Engineer: The site on Replication factor A protein 3 from Helotiales mixes hydrophobic side chains with acids and arginines, so a binder has to cover greasy surface while accommodating both kinds of charge.

The target sequence is: MAEPVLSTPRILAPHLDSFTSRTVRLVGRVTQLRGDRATIDCGGNMTAILNRDAHLTVGHAVEIVGKVNGDLSVKVLRSTDLGREGAIDFEAVNAVVDATHRCKEIFYAVG

The starting minibinder is: GPRWRRVRLRLRIPIPRGFREMSKEERDREVEEILRRIAREVRRRAPGASPENVERAIDLFEFQLYRAKPPPAEIEIDFEIEVPVPEPAQ

Backbone model:
């Protein structure tokens, strides 16, 4: 396993199974809320497990910092509402994050 | 212990014309080029910059990119980082 470059990497839903037990950052749109669970679309659907301080709004963008569980749900540690989903260009967000995973050397000097 | 200095970075990143009209494949390629350019400029202007310093530059770029409609011709990011001061050789 390669050493982690960043302590709280940005990821998309397809990256979840490579980041189990890690604390990660995701930006996505909230599509469903049921009880203490939310469905967030961040390059695919993921399940966020909310705490009492997490106040998510369906139809809004959100930034989640959370720990990836073995079942690939994410235990939310912090959330930040980013406003209505229409104000965010998710294609651009997803492209930037995906590029950082395709080109991990971006974060290291090539010597 | 090691000493640190603050470096103010002001980077201007051109956005390709027609960025939103590009195919996914073309956009992915352009984004990779932009991110590599950001990383090179951070390291050039602040030797000793950490991976976290590069990530912060990318985060700031991303914030401006996804909020702009349409994207501007150029994104400017302006921020400070701390880097270690090189010690004299012994």
């Amino acid at each position: 396993m390669a050493e982690p470059v960043l302590s709280t990497p940005r990821i998309l839903a397809p990256h979840l199974d490579s980041f189990t037990s890690r604390t990660v950052r995701l930006v996505g749109r909230v599509t469903q809320l049921r009880g203490d669970r939310a469905t967030i679309d961040c390059g695919g659907n993921m399940t966020a497990i909310l705490n009492r301080d997490a106040h998510l709004t369906v139809g809004h963008a959100v930034e989640i910092v959370g720990k990836v569980n073995g079942d690939l749900s994410v235990k939310v540690l912090r959330s930040t509402d980013l406003g209505r989903e229409g104000a965010i260009d998710f294609e651009a967000v997803n492209a930037v994050v995906d590029a950082t995973h395709r080109c991990k050397e971006i974060f290291y000097a090539v010597g | 212990g090691p000493r640190w200095r603050r470096v103010r970075l002001r980077l201007r990143i051109p956005i390709p014309r027609g960025f939103r009209e590009m195919s996914k494949e073309e956009r992915d390629r352009e984004v990779e080029e932009i991110l590599r350019r950001i990383a090179r400029e951070v390291r050039r202007r602040a030797p000793g910059a950490s991976p976290e310093n590069v990530e912060r530059a990318i985060d700031l770029f991303e914030f401006q990119l996804y909020r702009a409609k349409p994207p501007p011709a150029e994104i400017e990011i302006d921020f400070e980082i701390e880097v270690p001061v090189p010690e004299p050789a012994q």

Analyst: Every structure and binding effect here is a computed estimate, not a measurement.

Engineer: Is E32W with E55I a neutral change as far as binding goes?

Analyst: No, it's predicted to be highly detrimental. In the starting binder, Glu32 on the first helix forms a salt bridge with target Arg102, and Glu55 on the second pairs with target Arg25. Both charges disappear, but the variant can't be placed reliably on the target, so its contacts and each substitution's share of the loss are unknown.

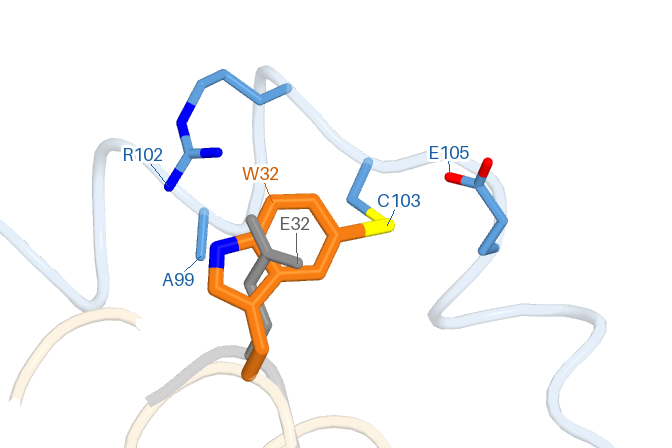
E32W near target Arg102 and Cys103, with the old side chain gray, the new one orange and target residues blue. The close-ups each come from a single predicted structure, whose polar contacts are dashed; the text goes by what most predictions agree on, which may be fewer bonds.

Engineer: Any binding benefit from E52D?

Analyst: No predicted benefit, and no harm. The shorter acid on the second helix trades contact with target Leu6 for hydrogen bonds to neighbouring Ser7, apparently an even exchange. The starting design remains the current lead.

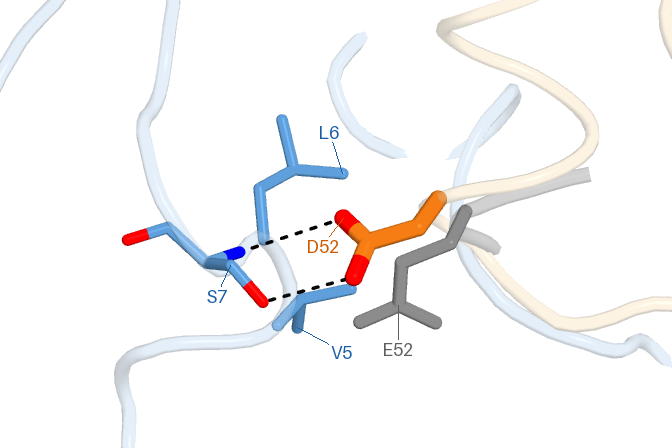
E52D beside target Val5, Leu6 and Ser7.

Engineer: What's the verdict on R43I with E55P?

Analyst: Unfavourable, with much weaker predicted binding. Binder Arg43 hydrogen-bonds to the backbone of target Ile106, Phe107 and Tyr108, whereas isoleucine only rests against Ala109. Binder Pro55 still touches target Leu6 and Phe107 but can't pair with Arg25, and proline may strain the helix. Either substitution could be responsible.

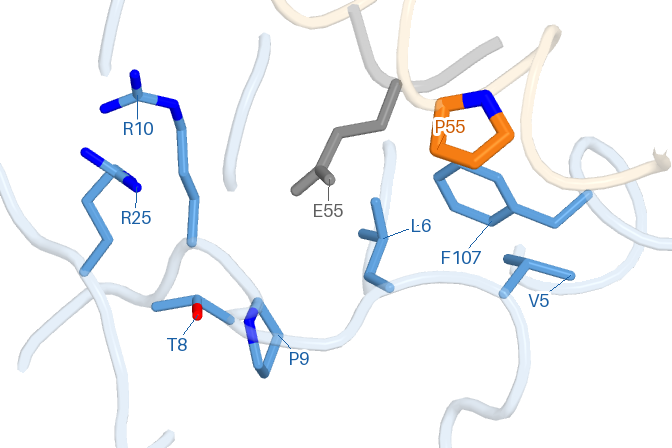
E55P among target Leu6, Arg25 and Phe107.

Engineer: I only have budget for variants that improve binding. Does Y66E qualify?

Analyst: It doesn't; predicted binding is flat. Binder Tyr66, late in the second helix, lies against target Ile88, Asp89 and Val93. Glutamate gives up some of that packing but keeps the backbone hydrogen bond to Asp89 and gains a salt bridge to target Arg10, which may compensate. Binder Glu55 also loses its pairing with target Arg25.

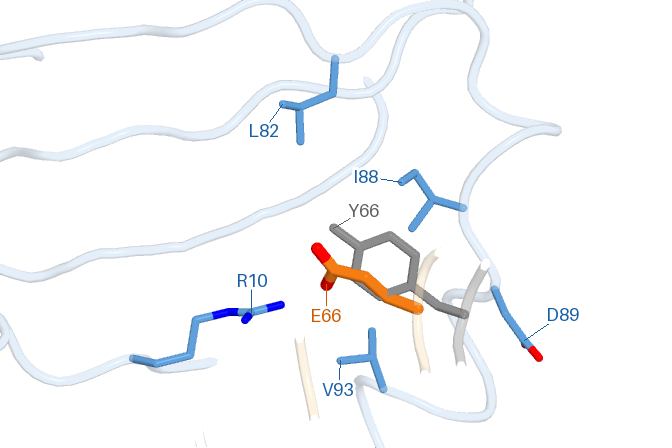
Y66E with target Arg10, Ile88, Asp89 and Val93.

Engineer: Is D28T neutral for binding?

Analyst: No, it's predicted to be beneficial. Asp28 on the binder's first helix sits close to target Asp98, one negative charge against another. Threonine is uncharged and settles against target Asp98, Ala99 and Arg102, while binder Val31 and Leu35 also reach Ala99. Relief of repulsion is the likely explanation. This variant becomes the current lead.

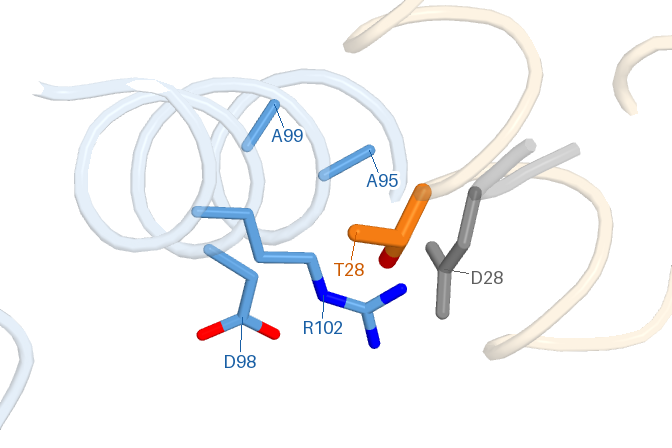
D28T facing target Asp98, Ala99 and Arg102.

Engineer: Any benefit from L35F with R67K?

Analyst: Neither benefit nor harm is predicted. Binder Phe35 keeps leucine's contacts with target Ala99, Thr100 and Cys103 and adds Val96, but binder Arg43 loses a hydrogen bond, perhaps offsetting that. Binder position 67 only grazes the target with either basic side chain.

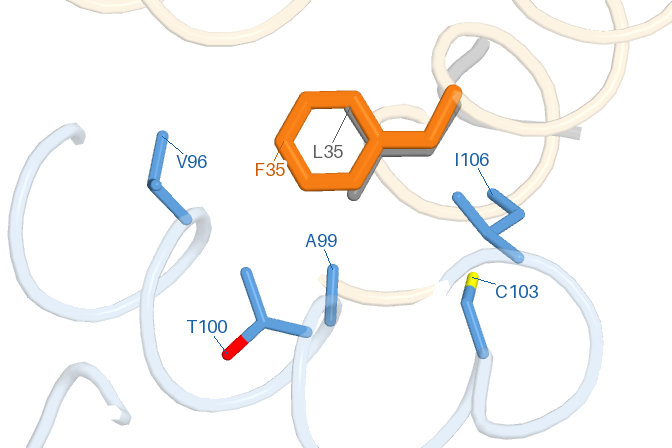
L35F against target Val96, Ala99, Thr100 and Cys103.

Engineer: What's the verdict on E62M with K69I?

Analyst: Favourable: modelled binding improves. On the second helix, Met62 gives up a salt bridge to target Arg10 but stays against it and Val96, and adds Val93. In the following binder loop, Ile69 loses lysine's hydrogen bond to target Gly86 while still covering Ala87, Ile88 and Asp89. Nonpolar side chains may suit this largely hydrophobic patch, though neither substitution can be credited alone. Both join D28T in the current lead.

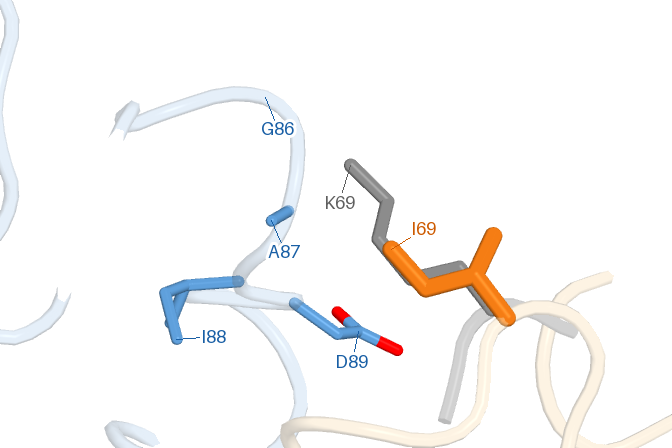
K69I alongside target Gly86, Ala87, Ile88 and Asp89.

Engineer: Does R20Q with P51V qualify for my budget?

Analyst: It doesn't; computed binding is flat. Glutamine at binder loop position 20 drops the salt bridge to target Asp89, and valine at 51 touches target Phe107 as proline does. That salt bridge seems dispensable here.

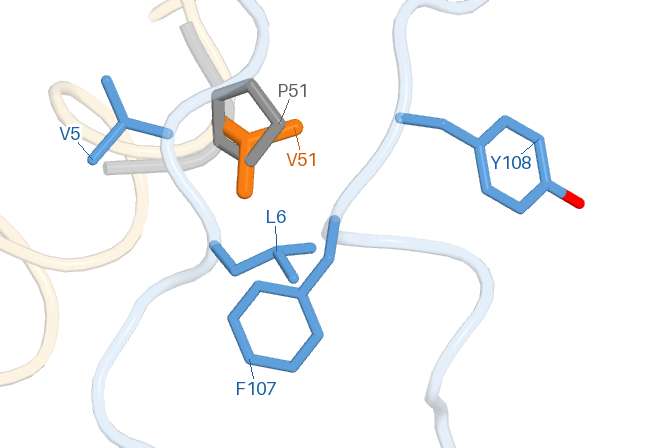
P51V near target Val5, Phe107 and Tyr108.

Engineer: Is E25Q a neutral change?

Analyst: Yes, it's predicted to be neutral. Glu25 on the binder's first helix only brushes target Arg102 in the current lead, and glutamine makes no lasting contact, so there's probably little to lose.

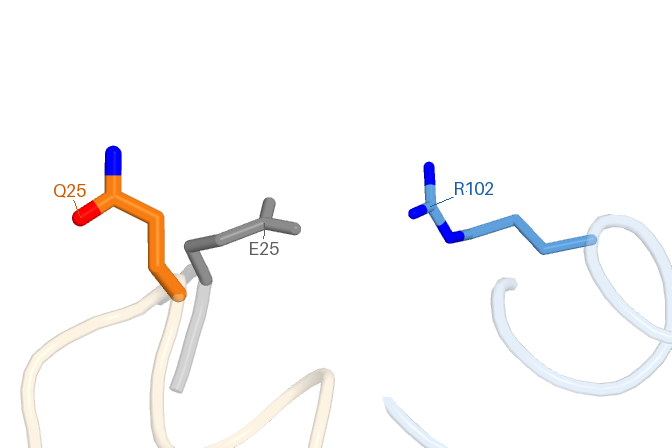
E25Q near target Arg102.

Engineer: Any binding benefit from E25Q together with D59L?

Analyst: None. It's a large predicted liability. Asp59 on the binder's second helix pairs with both Arg10 and Arg25 of the target. Leucine touches Arg10 without balancing either charge, and binder Glu55 loses its salt bridge too. Since E25Q alone is neutral, D59L is the likely cause.

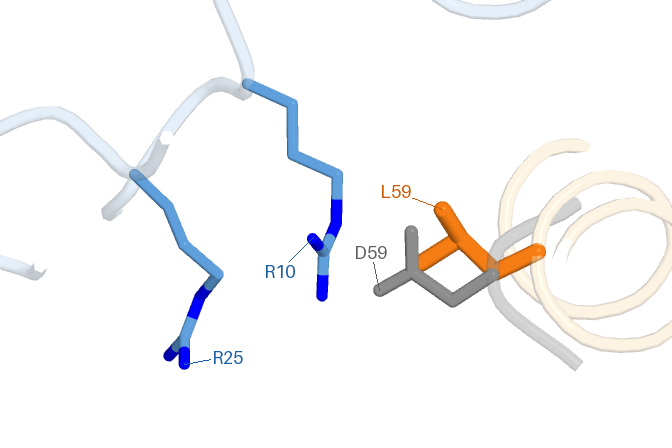
D59L beside target Arg10 and Arg25.

Engineer: What's the verdict on R36I with A39L?

Analyst: Unfavourable, with far weaker binding expected. On the current lead's first helix, Arg36 pairs with target Glu105 and Ala39 fits against target Ile106. Isoleucine removes the charge and leucine may crowd a tight spot, but with no dependable bound arrangement for the variant, both ideas are conjecture.

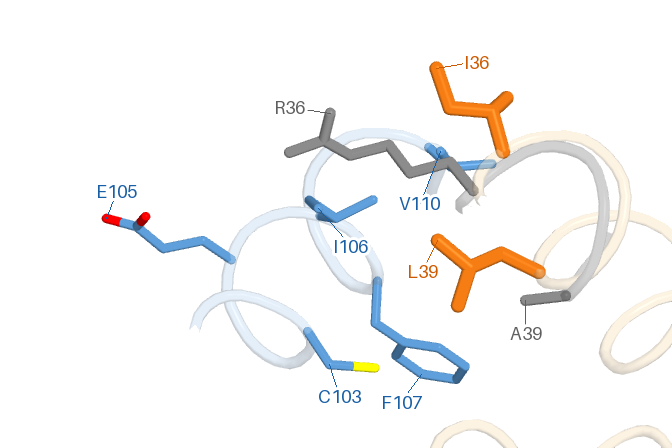
R36I and A39L near target Cys103, Glu105 and Ile106.

Engineer: Does E55W earn a place in the budget?

Analyst: It doesn't; predicted binding goes down. Tryptophan reaches target Thr100 and keeps Phe107, but leaves Leu6. Target Arg25 also loses its salt bridges to both binder positions 55 and 59, and the ring's packing apparently can't repay that.

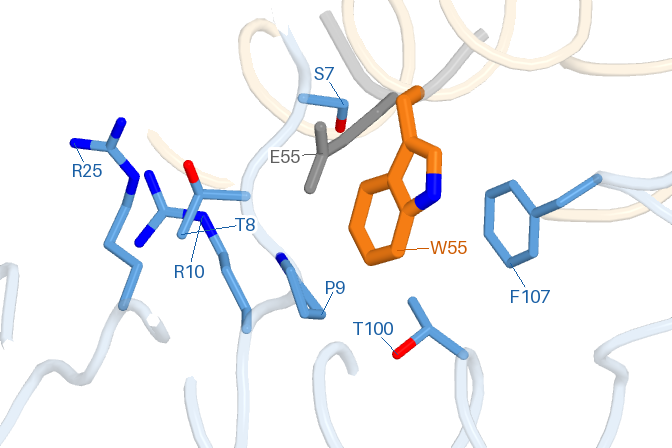
E55W among target Arg25, Thr100 and Phe107.

Engineer: Is L35M neutral as far as binding goes?

Analyst: No, it's detrimental in the prediction. Binder Leu35 nestles among target Val96, Ala99, Thr100 and Ile106, and methionine keeps all but Thr100. Branched leucine may fit better than a flexible chain, though such a small contact change doesn't fully explain the loss.

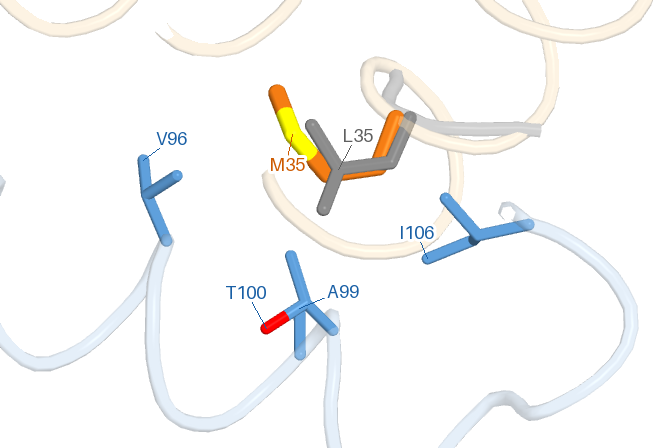
L35M against target Val96, Ala99, Thr100 and Ile106.

Engineer: Any benefit from Y66E on the current lead?

Analyst: None. This time it's a large predicted liability. Glutamate still touches target Ile88 and Val93, but loses the backbone hydrogen bond to Asp89 and forms no salt bridge with Arg10. That plausibly leaves an unpaired charge on hydrophobic surface. A substitution tolerated in one design needn't be tolerated once its neighbours change.

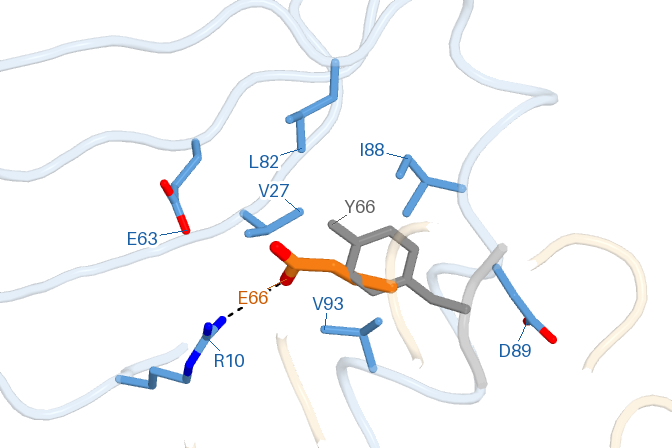
Y66E among target Arg10, Glu63, Ile88, Asp89 and Val93.

Engineer: What's the verdict on R20I with R27P?

Analyst: Unfavourable, with much weaker modelled binding. Binder Arg20 and Arg27 lose their salt bridges to target Asp89 and Glu91 respectively, and Pro27 lies against target Asp98 and Arg102 instead. Losing Arg20 is tolerated in the R20Q variant, so I suspect proline disturbs the first helix, but it isn't tested alone.

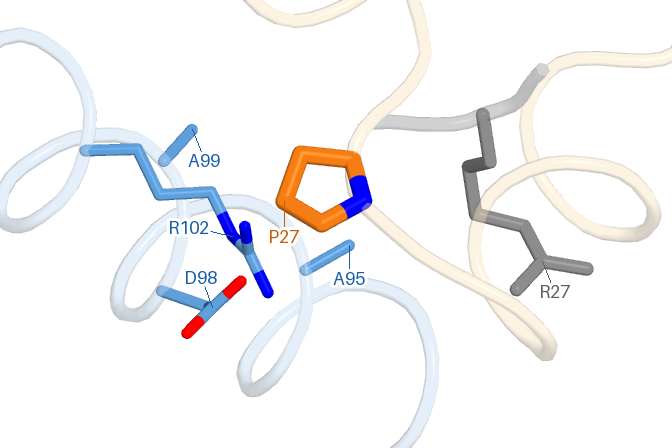
R27P near target Ala95, Asp98 and Arg102, with the old binder overlaid on the new pose.

Engineer: I'm still paying only for improvements. Does K24Q with Y66A qualify?

Analyst: It qualifies; predicted binding goes up. Lys24 on the first helix has no stable partner, whereas glutamine touches target Glu91 and hydrogen-bonds to its backbone. Binder Ala66 sheds tyrosine's packing with target Ile88 and Val93 yet keeps the backbone bond to Asp89. Binder Phe61 and Phe63 now reach target Val96 and Val27 respectively, perhaps because the helix seats differently without the ring. The two contributions can't be separated, and both substitutions enter the current lead.

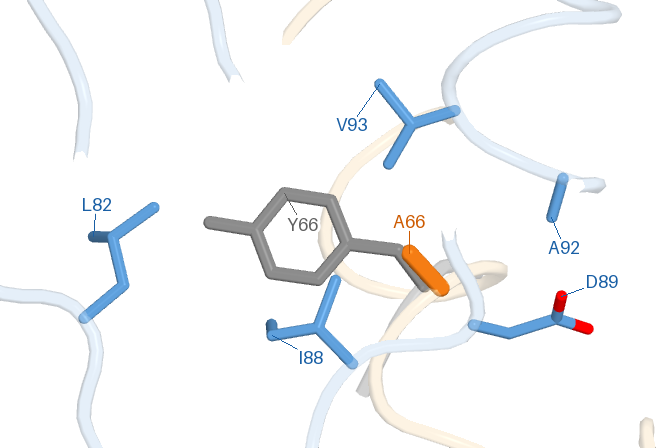
Y66A beside target Ile88, Asp89 and Val93.

Engineer: Is E55I with F61I a neutral change?

Analyst: No, it's expected to be detrimental. Binder Ile55 keeps target Phe107 but loses Leu6 and the Arg25 salt bridge, while binder Ile61 no longer reaches target Val96. Either loss could matter.

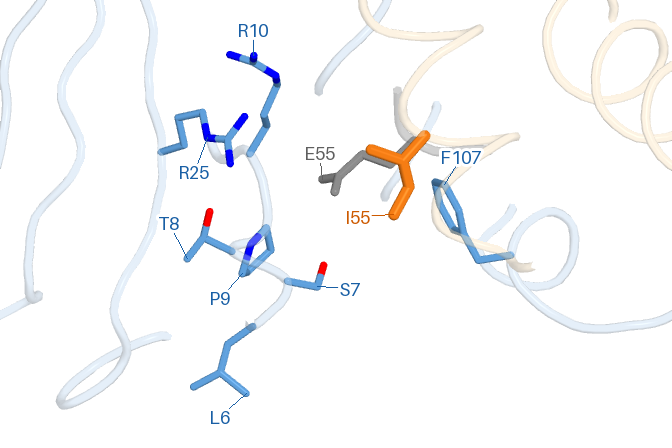
E55I among target Leu6, Arg25 and Phe107.

Engineer: Which design comes out best overall?

Analyst: The one carrying K24Q, D28T, E62M, Y66A and K69I. It's predicted to bind far better than the start, with a confidently modelled interface.

Its sequence is: GPRWRRVRLRLRIPIPRGFREMSQEERTREVEEILRRIAREVRRRAPGASPENVERAIDLFMFQLARAIPPPAEIEIDFEIEVPVPEPAQ

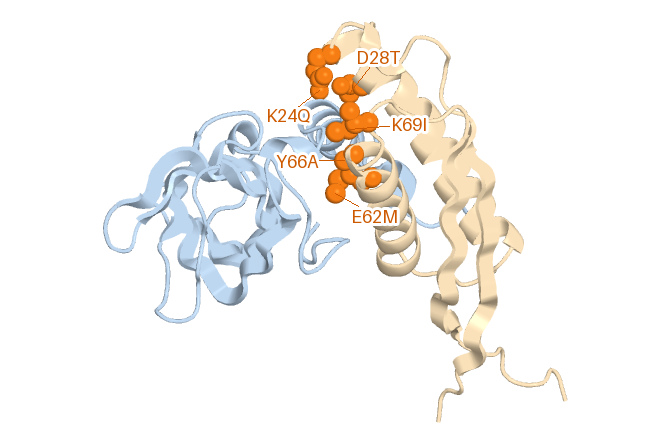
The final complex, with the target pale blue, the binder pale orange and side chains that differ from the start as orange spheres.

Engineer: So what does this target want from a binder?

Analyst: The predictions favour two helices with a hydrophobic centre, where binder Val31, Leu35, Ala39, Ile58, Phe61 and Met62 cover the target from Val93 to Phe107. Around it, they favour acids at binder positions 55 and 59 facing target Arg25 and Arg10. Binder Arg27, Glu32 and Arg36 supply further salt bridges, and Arg43 holds the target backbone, though evidence for those four comes only from paired substitutions.

They also favour uncharged threonine at binder position 28, methionine at 62 together with isoleucine at 69, and glutamine at 24 together with a small alanine at 66 that preserves the backbone bond to target Asp89. They argue against an acid facing target Asp98, an unpaired charge at binder position 66, methionine at 35, hydrophobic replacements for the acids at 55 and 59, and probably new prolines within either helix.